# Mutating an antibody Fv against HxlR

The target is the HTH-type transcriptional activator HxlR.

Target sequence: MRVCSEGFDEAFIDENRDMYAISFTQYILSGRWKHFILWYLREGPRRYSDIKKYLGGLSQGSLTKQLRELEQDGVIQREVYPEVPPRVEYSLTDRGKKLLPILEKMEAFGREYGG

Starting Fv, numbered sequentially along each chain (H: heavy, L: light; unprefixed residues are the target's): VH: EVQLVQSGAEVKKPGASVKVSCKASGYISDYDDYYWVRQAPGQGLEWIGEIDAKTKKTNFNEKFKSRATLTVDTSTSTAYLELSSLRSEDTAVYYCAREGEETYWGQGTLVTVSS VL: DIQMTQSPSSLSASVGDRVTITCKASQNIDYDLAWFQQKPGKAPKGLIYSADYLESGVPSRFSGSGSGTDFTLTISSLQPEDFATYYCQQDKYPPYTFGQGTKVEIK

This is the structural model for those sequences.
Amino acid sequence: MRVCSEGFDEAFIDENRDMYAISFTQYILSGRWKHFILWYLREGPRRYSDIKKYLGGLSQGSLTKQLRELEQDGVIQREVYPEVPPRVEYSLTDRGKKLLPILEKMEAFGREYGG
Amino acid sequence: EVQLVQSGAEVKKPGASVKVSCKASGYISDYDDYYWVRQAPGQGLEWIGEIDAKTKKTNFNEKFKSRATLTVDTSTSTAYLELSSLRSEDTAVYYCAREGEETYWGQGTLVTVSS
Amino acid sequence: DIQMTQSPSSLSASVGDRVTITCKASQNIDYDLAWFQQKPGKAPKGLIYSADYLESGVPSRFSGSGSGTDFTLTISSLQPEDFATYYCQQDKYPPYTFGQGTKVEIK
Repeated sequence: MRVCSEGFDEAFIDENRDMYAISFTQYILSGRWKHFILWYLREGPRRYSDIKKYLGGLSQGSLTKQLRELEQDGVIQREVYPEVPPRVEYSLTDRGKKLLPILEKMEAFGREYGG
Repeated sequence: EVQLVQSGAEVKKPGASVKVSCKASGYISDYDDYYWVRQAPGQGLEWIGEIDAKTKKTNFNEKFKSRATLTVDTSTSTAYLELSSLRSEDTAVYYCAREGEETYWGQGTLVTVSS
Repeated sequence: DIQMTQSPSSLSASVGDRVTITCKASQNIDYDLAWFQQKPGKAPKGLIYSADYLESGVPSRFSGSGSGTDFTLTISSLQPEDFATYYCQQDKYPPYTFGQGTKVEIK
């Protein structure tokens, strides 16, 4: 699991534990791509190539980085099928599925206030 | 150990065409992207172009665009590069690759152009 | 087209040496830079993607750094199996061009 406390000293984190929990969730969702990936996976497993085509403008290396980070954070899981060459699929973990209601609330806020 | 299997070496005369095959195993080839790279003897790597197996959309290095054709037969999971109007400087090893989490390479196909 | 320029074109080194290879892009490619290793008669093998992420199974003596236009591949302690040619490739904008290569030879 990645450490989301980068750049904060230990005293700051100790004094702000409630906000650290929020920051942890925000860190998992950081960047332009992770919420799109998580949302796309809500309907079931997807191949690496499916995800890349869905995202459109993301390079191979960048997509692989996003997926490794999400896997390291425990919100997606990777399954390799022994084909030649191997087929790789991604799906949400139980933890990852718990992010979907959060994304729904973010959407609701965006629809009401973001225009 | 080979992830993709390419057709055998070829000897061609200037002005001829060559068609190199690249067979992969796996499901749903119409979601796999294939690209081609060549390497002249003692030289570096040169990206030729790519094909989206689903849409059949291609992108080419402009150097090859007028002479190169990329195709995919999804029923056989085989990608093809055809290069026409061959010249002596087209003598090279031609590699196919399948885009994925990791790049999977064919073993290479030597094409020799000589009179 | 984005031109990728590697330095040096070749180098001679001994086992245990620290080796540094640089790659410069003609325009900003963010982190979209890969490094490959190639041995004679074989297809290239991926080492690093996204500038600094190690491919699976690649020894930790390999590392990548940089962003934008300037990138570096470092081998912290050269091993006998590391004598090869190394290529960078940008994968941000097609055509996905390679550097000209850097040959690492036994001194």

All structures and binding effects here are computed predictions, not experimental findings.

1. H:E102R replaces a CDR-H3 glutamate that only grazes Gln60. In a word, predicted binding is better, and this mutant becomes the current lead. The arginine also just grazes Gln60, while H:Tyr27 and H:Tyr31 lose contacts with Arg87 and Lys53. The contacts do not explain the gain.

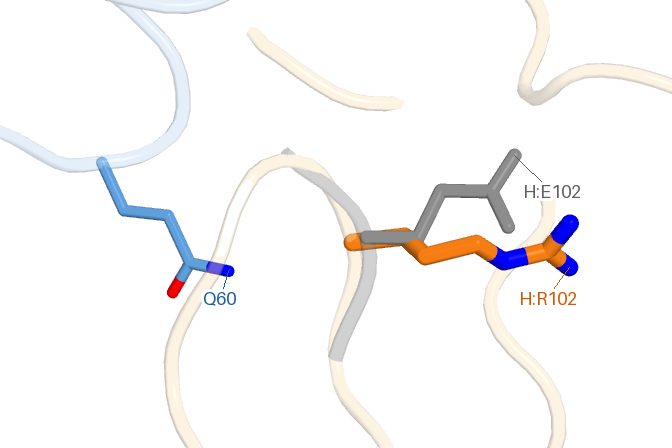
H:E102R beside Gln60, with the old side chain gray, the new one orange and the target blue. These views use one predicted model apiece and draw its polar contacts as dashes; some don't hold up in repeat predictions, and the text doesn't count them.

2. H:S29Y/D52G/G100S alters all three heavy-chain loops. H:Ser29 brushes Arg47 and Ser49, H:Asp52 forms a salt bridge with Lys53, and the H:Gly100 backbone hydrogen-bonds to Gln60. The model reports greatly impaired binding, with no reliable placement. A lost charge pair and crowding at the glycine are both plausible causes.

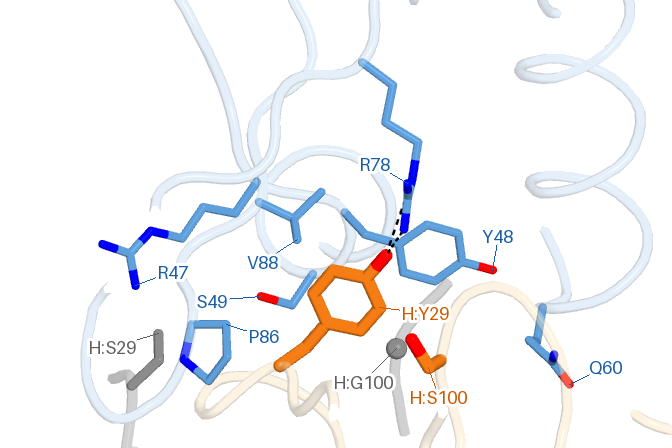
H:G100S and H:S29Y, with target residues including Arg47, Tyr48, Ser49 and Gln60.

3. H:K54E reverses the charge of a CDR-H2 residue that has no stable contact. In silico, it should lower affinity. The glutamate pairs with Lys53 but also sits near Asp50, and the Fv shifts, losing CDR-H3 contacts with Pro85 and Pro86. In this setting, repulsion and displacement may outweigh the new salt bridge.

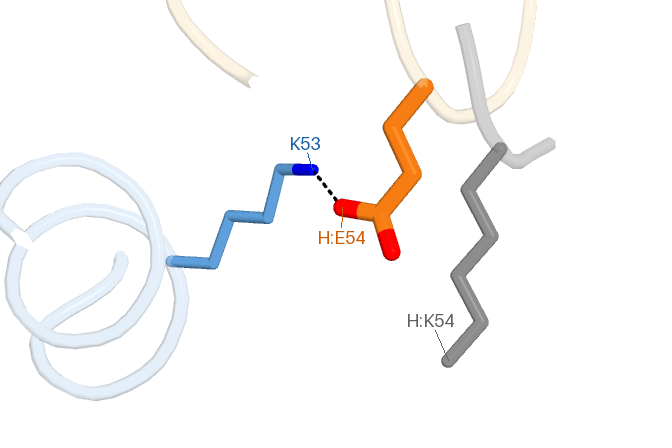
H:K54E with Lys53.

4. H:D32N/L:Y53F changes a CDR-H1 aspartate paired with Arg47 and a CDR-L2 tyrosine that lies against Lys65 and Arg68 and hydrogen-bonds to Glu69. The prediction, in short, is worse binding, and the docking is uncertain. One mutation removes a charge and the other a hydroxyl, so either polar interaction could matter.

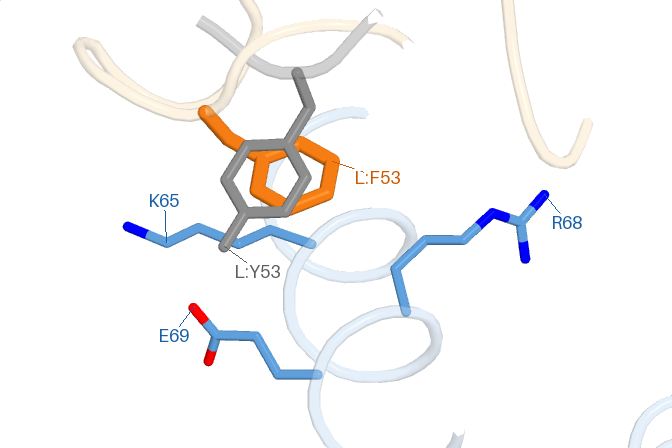
L:Y53F with Lys65, Arg68 and Glu69.

5. H:R102K/L:Y49A/L:L54Q changes the arginine near Gln60, a leucine with no stable contact, and framework L:Tyr49, which covers Gly61, Thr64 and Lys65 and hydrogen-bonds to Arg68. Modelled binding is severely impaired, and no dependable complex emerges. Removing the aromatic ring from this helix surface is the likeliest cause, though it is not tested alone.

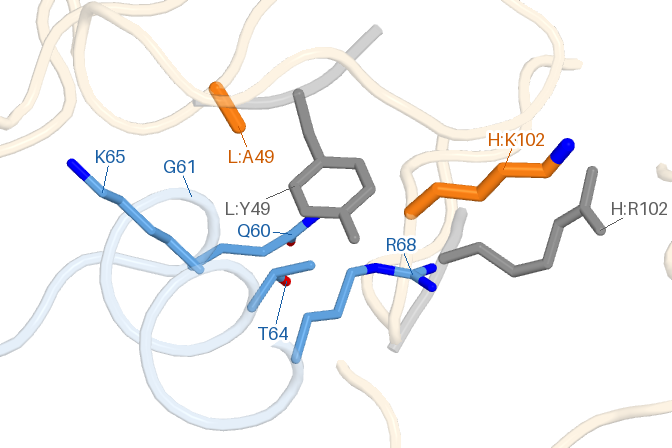
L:Y49A and H:R102K with Gln60, Gly61, Thr64, Lys65 and Arg68.

6. H:E99Y/E101R replaces two CDR-H3 glutamates. H:Glu99 pairs with Lys52 and touches Gln60; H:Glu101 pairs with Arg78, rests against Tyr48 and Val88, and hydrogen-bonds to Thr64 through its backbone. In silico, affinity should fall sharply. The Fv cannot be placed reliably, probably because a basic surface loses its acidic partners and faces an arginine instead.

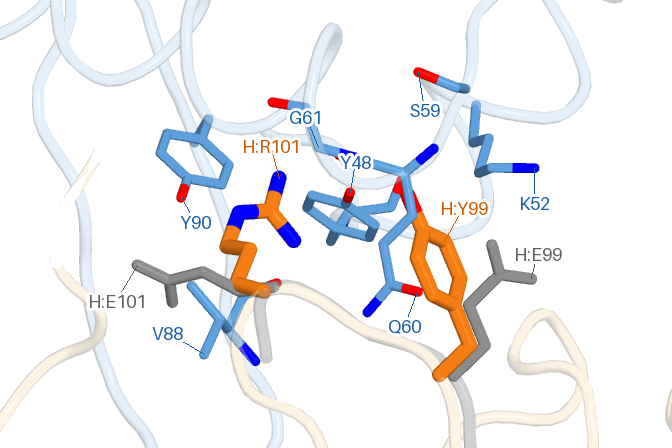
H:E101R and H:E99Y, overlaid on the earlier pose, with target residues including Tyr48, Lys52 and Gln60.

7. H:S29D/D30P/T103I changes the serine near Arg47 and Ser49, its non-contacting neighbor, and a CDR-H3 threonine hydrogen-bonded to Gln60. The predicted verdict is better, and all three mutations enter the current lead. H:Asp29 hydrogen-bonds to the side chain and backbone of Ser49 and, like H:Pro30, lies against Arg47. H:Ile103 rests on Gln60 and H:Lys54 reaches Lys53, while CDR-H3 releases Pro85. The aspartate may anchor a loop that proline stiffens, but their contributions cannot be separated.

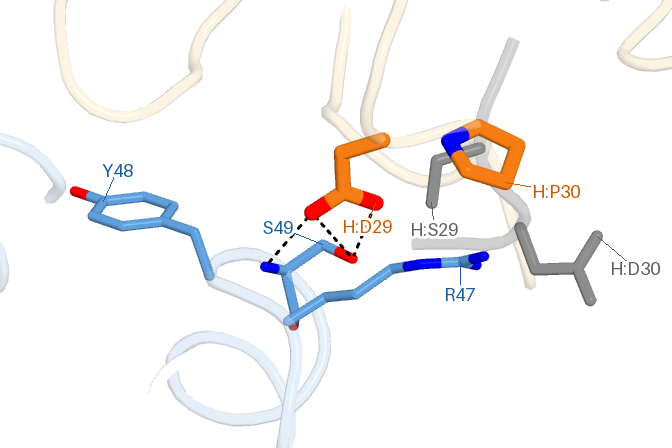
H:S29D and H:D30P with Arg47, Tyr48 and Ser49, the old binder overlaid on the new pose.

8. H:I28L/P30L/L:D52R alters an isoleucine skimming Arg47 and Pro86, the proline against Arg47, and a CDR-L2 aspartate paired with Lys65. The model indicates impaired binding. Both leucines touch the target only lightly, and L:Arg52 finds no steady partner. Looser CDR-H1 packing or an added positive charge near Lys65 could be responsible.

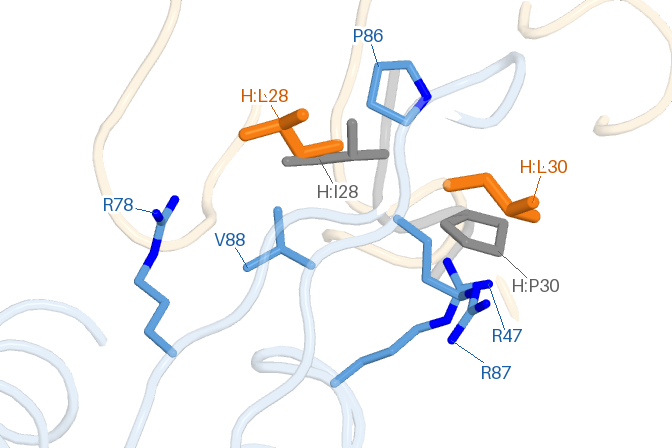
H:I28L and H:P30L with target residues including Arg47, Pro86 and Arg87.

9. H:Y31G/D32A/D33K rewrites part of CDR-H1. H:Tyr31 hydrogen-bonds to Lys53 through its backbone, H:Asp32 brushes Tyr48 and Ser49, and H:Asp33 pairs with Lys53. In silico, affinity should stay about the same, and the current lead is kept. Glycine preserves the backbone bond, alanine skims Ser49, and H:Lys33 sits near the like-charged Lys52. These side chains seem dispensable here, although opposing effects could cancel.

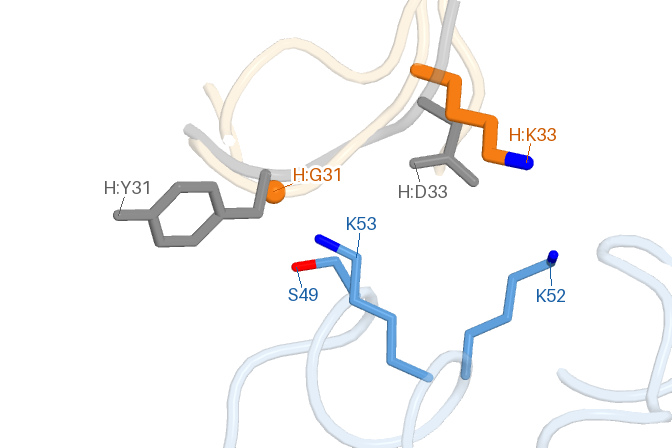
H:Y31G and H:D33K with Ser49, Lys52 and Lys53.

10. H:D29S/P30D/Y34F restores the starting residues at the positions touching Arg47 and Ser49, and changes a tyrosine with no stable contact. Put briefly, predicted binding is far worse. None of the new residues holds the target, and the H:Gly100 backbone loses a hydrogen bond to Tyr48. This supports a role for the Asp–Pro pair, though H:Y34F may contribute.

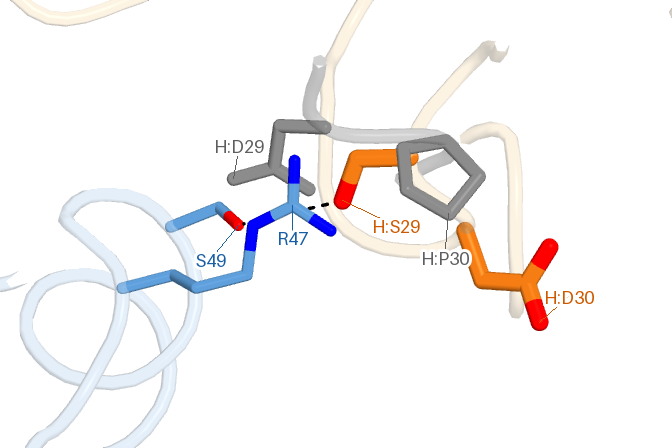
H:D29S and H:P30D with Arg47 and Ser49, the old binder overlaid on the new pose.

11. H:D29N/K54D/L:Y53D changes the aspartate bonded to Ser49, the lysine against Lys53, and the tyrosine against Lys65 and Arg68. The model gives greatly impaired binding and no trustworthy pose. Asparagine keeps aspartate's shape but lacks its charge beside Arg47; losing the tyrosine ring is an equally plausible cause.

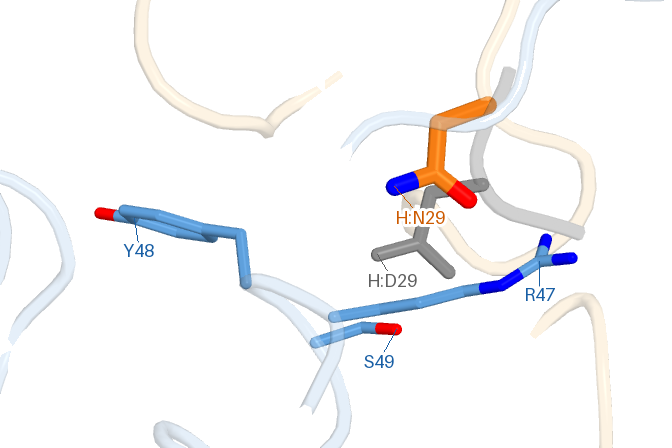
H:D29N with Arg47, Tyr48 and Ser49.

12. H:E101D/L:D32Q shortens the glutamate that now pairs with Arg68 and Arg78 and hydrogen-bonds to Tyr90. It also replaces a CDR-L1 aspartate bonded to Ser59 and Ser62. In silico, affinity should drop steeply, and the binding mode is unresolved. Aspartate may be too short to reach the arginines, or glutamine may fit the serines poorly.

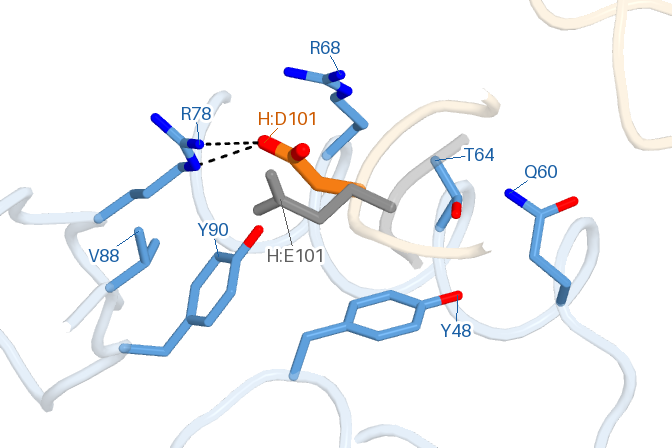
H:E101D with target residues including Tyr48, Arg68, Arg78 and Tyr90.

13. L:D52N neutralizes the aspartate paired with Lys65. The predicted effect is, in a word, neutral, and the mutation is not kept. The salt bridge disappears, as does the bond from L:Asp32 to Ser62, while L:Tyr53 gains one to Glu69. The bridge appears expendable, so its loss alone is unlikely to explain mutant 8.

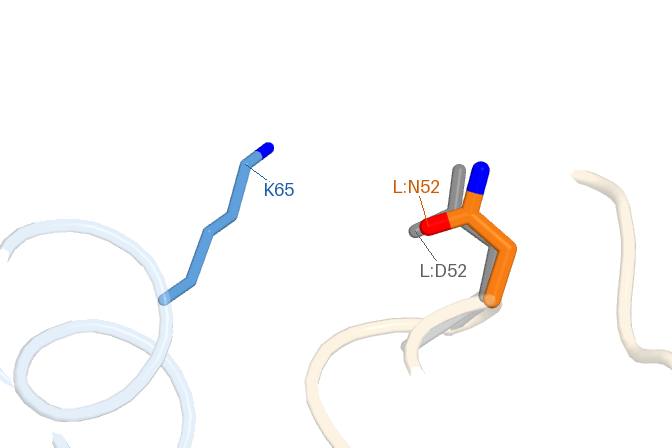
L:D52N with Lys65.

14. H:D29A/D33E/L:Y49S changes the aspartates engaging Ser49 and Lys53 and the tyrosine covering Gly61, Thr64 and Lys65. Modelled binding is greatly impaired, without a credible placement. Since mutant 9 tolerates a charge reversal at H:33, the truncations of H:Asp29 and L:Tyr49 are the stronger suspects.

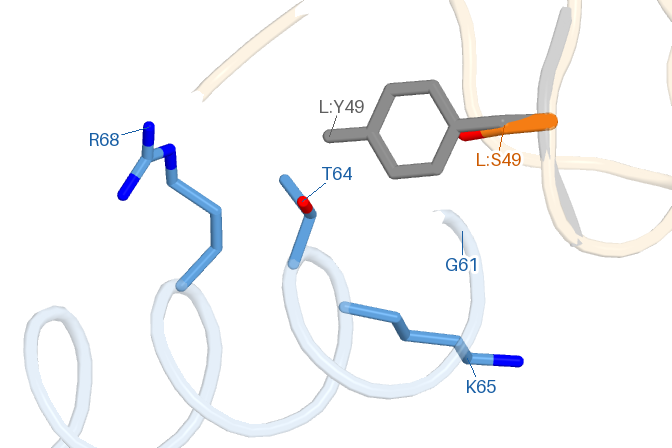
L:Y49S, overlaid on the earlier pose, with Gly61, Thr64, Lys65 and Arg68.

15. H:G100Y adds a large side chain where the backbone hydrogen-bonds to Tyr48 and Gln60. In silico, it should lower affinity greatly. The ring rests on Tyr48, but the backbone bonds are lost, and CDR-H1 gives up contacts with Arg47, Ser49 and Lys53. Glycine probably permits a close approach that a side chain obstructs, consistent with mutant 2.

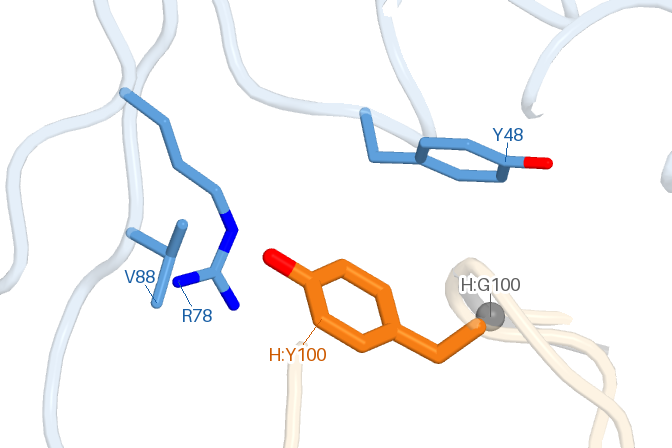
H:G100Y with Tyr48, Arg78 and Val88.

16. H:Y27F/I28T/K54E changes a tyrosine skimming Pro85 and Pro86, an isoleucine skimming Arg47 and Pro86, and the lysine against Lys53. The prediction comes out better, making this the current lead. H:Phe27 remains peripheral, but H:Thr28 settles against Pro86 and Val88, and H:Asp29 gains a bond to the Tyr48 backbone. H:Glu54 pairs with Lys53, while H:Asp33 switches to Lys52. Unlike in mutant 3, the glutamate shows no close approach to Asp50. The remodelled CDR-H1 may position it better, or the other mutations may supply the gain.

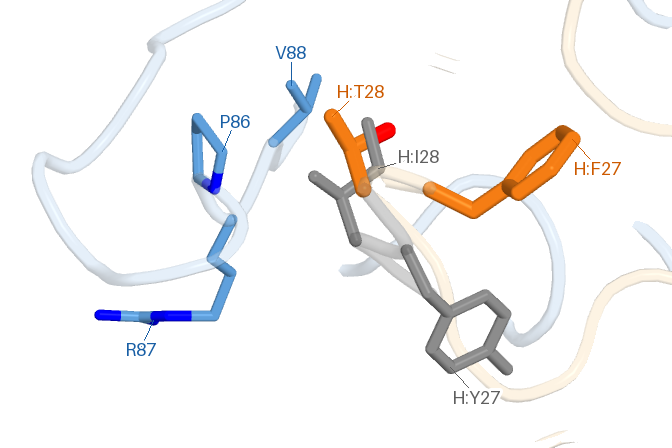
H:I28T and H:Y27F with Pro86, Arg87 and Val88.

17. H:I103L/L:S50R replaces the isoleucine against Gln60 and a CDR-L2 serine against Lys65. The model reports severely impaired binding and cannot settle on a pose. A bulky cation beside Lys65 is the more obvious liability, although leucine's different branching could also matter.

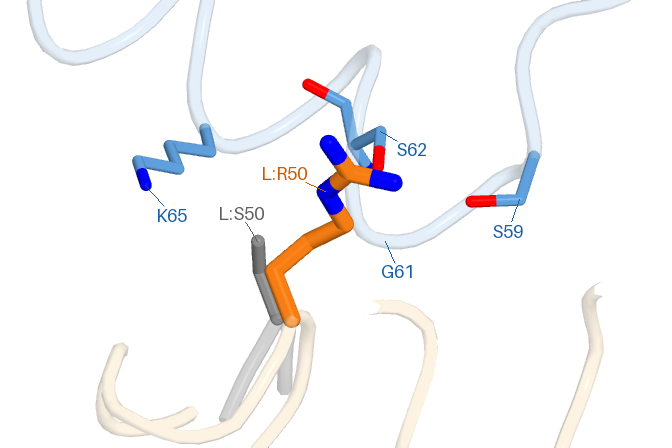
L:S50R, overlaid on the earlier pose, with Ser59, Gly61, Ser62 and Lys65.

18. H:Y31G/L:P94K replaces a tyrosine now lying against Arg47 and a CDR-L3 proline with no stable contact. In silico, affinity should rise, and this mutant becomes the current lead. H:Gly31 touches the target only lightly and L:Lys94 makes no steady contact, but H:Glu54 gains a salt bridge to Arg47. Removing the ring may free that arginine, though the two mutations are not tested separately.

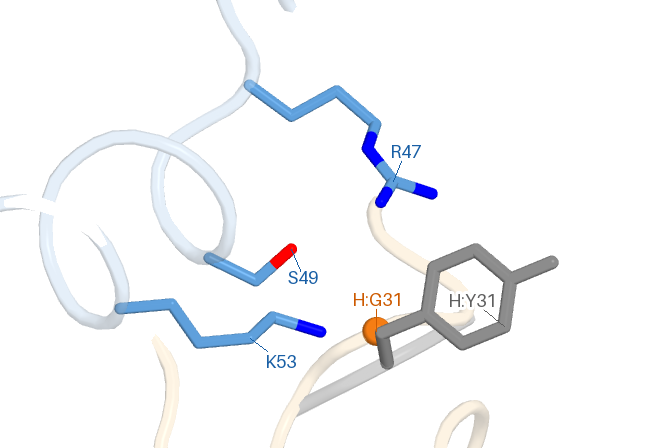
H:Y31G with Arg47, Ser49 and Lys53.

Mutant 18 is the best design overall, with a confidently modelled interface and predicted binding far better than that of the starting Fv. It carries H:Y27F/I28T/S29D/D30P/Y31G/K54E/E102R/T103I and L:P94K.

Final sequence: VH: EVQLVQSGAEVKKPGASVKVSCKASGFTDPGDDYYWVRQAPGQGLEWIGEIDAETKKTNFNEKFKSRATLTVDTSTSTAYLELSSLRSEDTAVYYCAREGERIYWGQGTLVTVSS VL: DIQMTQSPSSLSASVGDRVTITCKASQNIDYDLAWFQQKPGKAPKGLIYSADYLESGVPSRFSGSGSGTDFTLTISSLQPEDFATYYCQQDKYKPYTFGQGTKVEIK

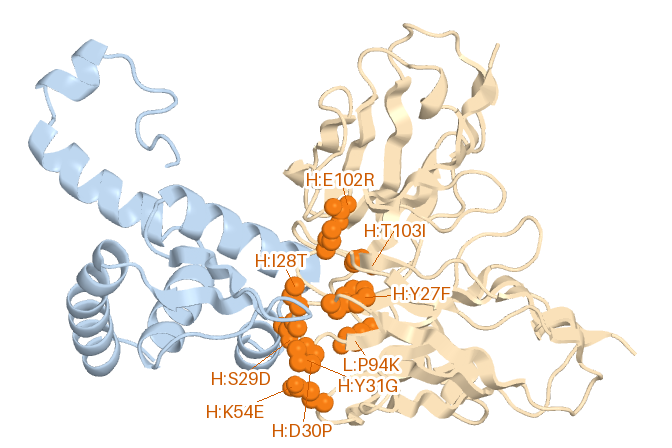
The final complex, with HxlR pale blue, the Fv pale orange and side chains that differ from the start as orange spheres.

The predictions favor a binder that meets this basic face of HxlR with well-placed acids. In CDR-H3, they favor glutamate at H:99 for Lys52 and at H:101 for Arg68, Arg78 and Tyr90, with glycine between them so that the backbone can reach Tyr48 and Gln60. In CDR-H1, they favor aspartate at H:29 for Arg47 and Ser49, followed by proline and glycine, with threonine at H:28 against Pro86 and Val88. H:Asp52 and H:Glu54 meet Lys53, although the glutamate is favored only alongside the remodelled CDR-H1.

Along the helix from Gln60 to Glu69, the favored designs have isoleucine at H:103, tyrosines at L:49 and L:53, a small residue at L:50, and L:Asp32 bonding to Ser59 and Ser62. Charge at H:33 and L:52 appears less important.

The predictions disfavor bulk at H:100, shortening or reversing the acid at H:101, losing H:Asp29 or the light-chain tyrosines, placing arginine near Lys65, and bringing an acid close to Asp50. Most of these preferences come from combined mutations, so the evidence is most direct for glycine at H:100.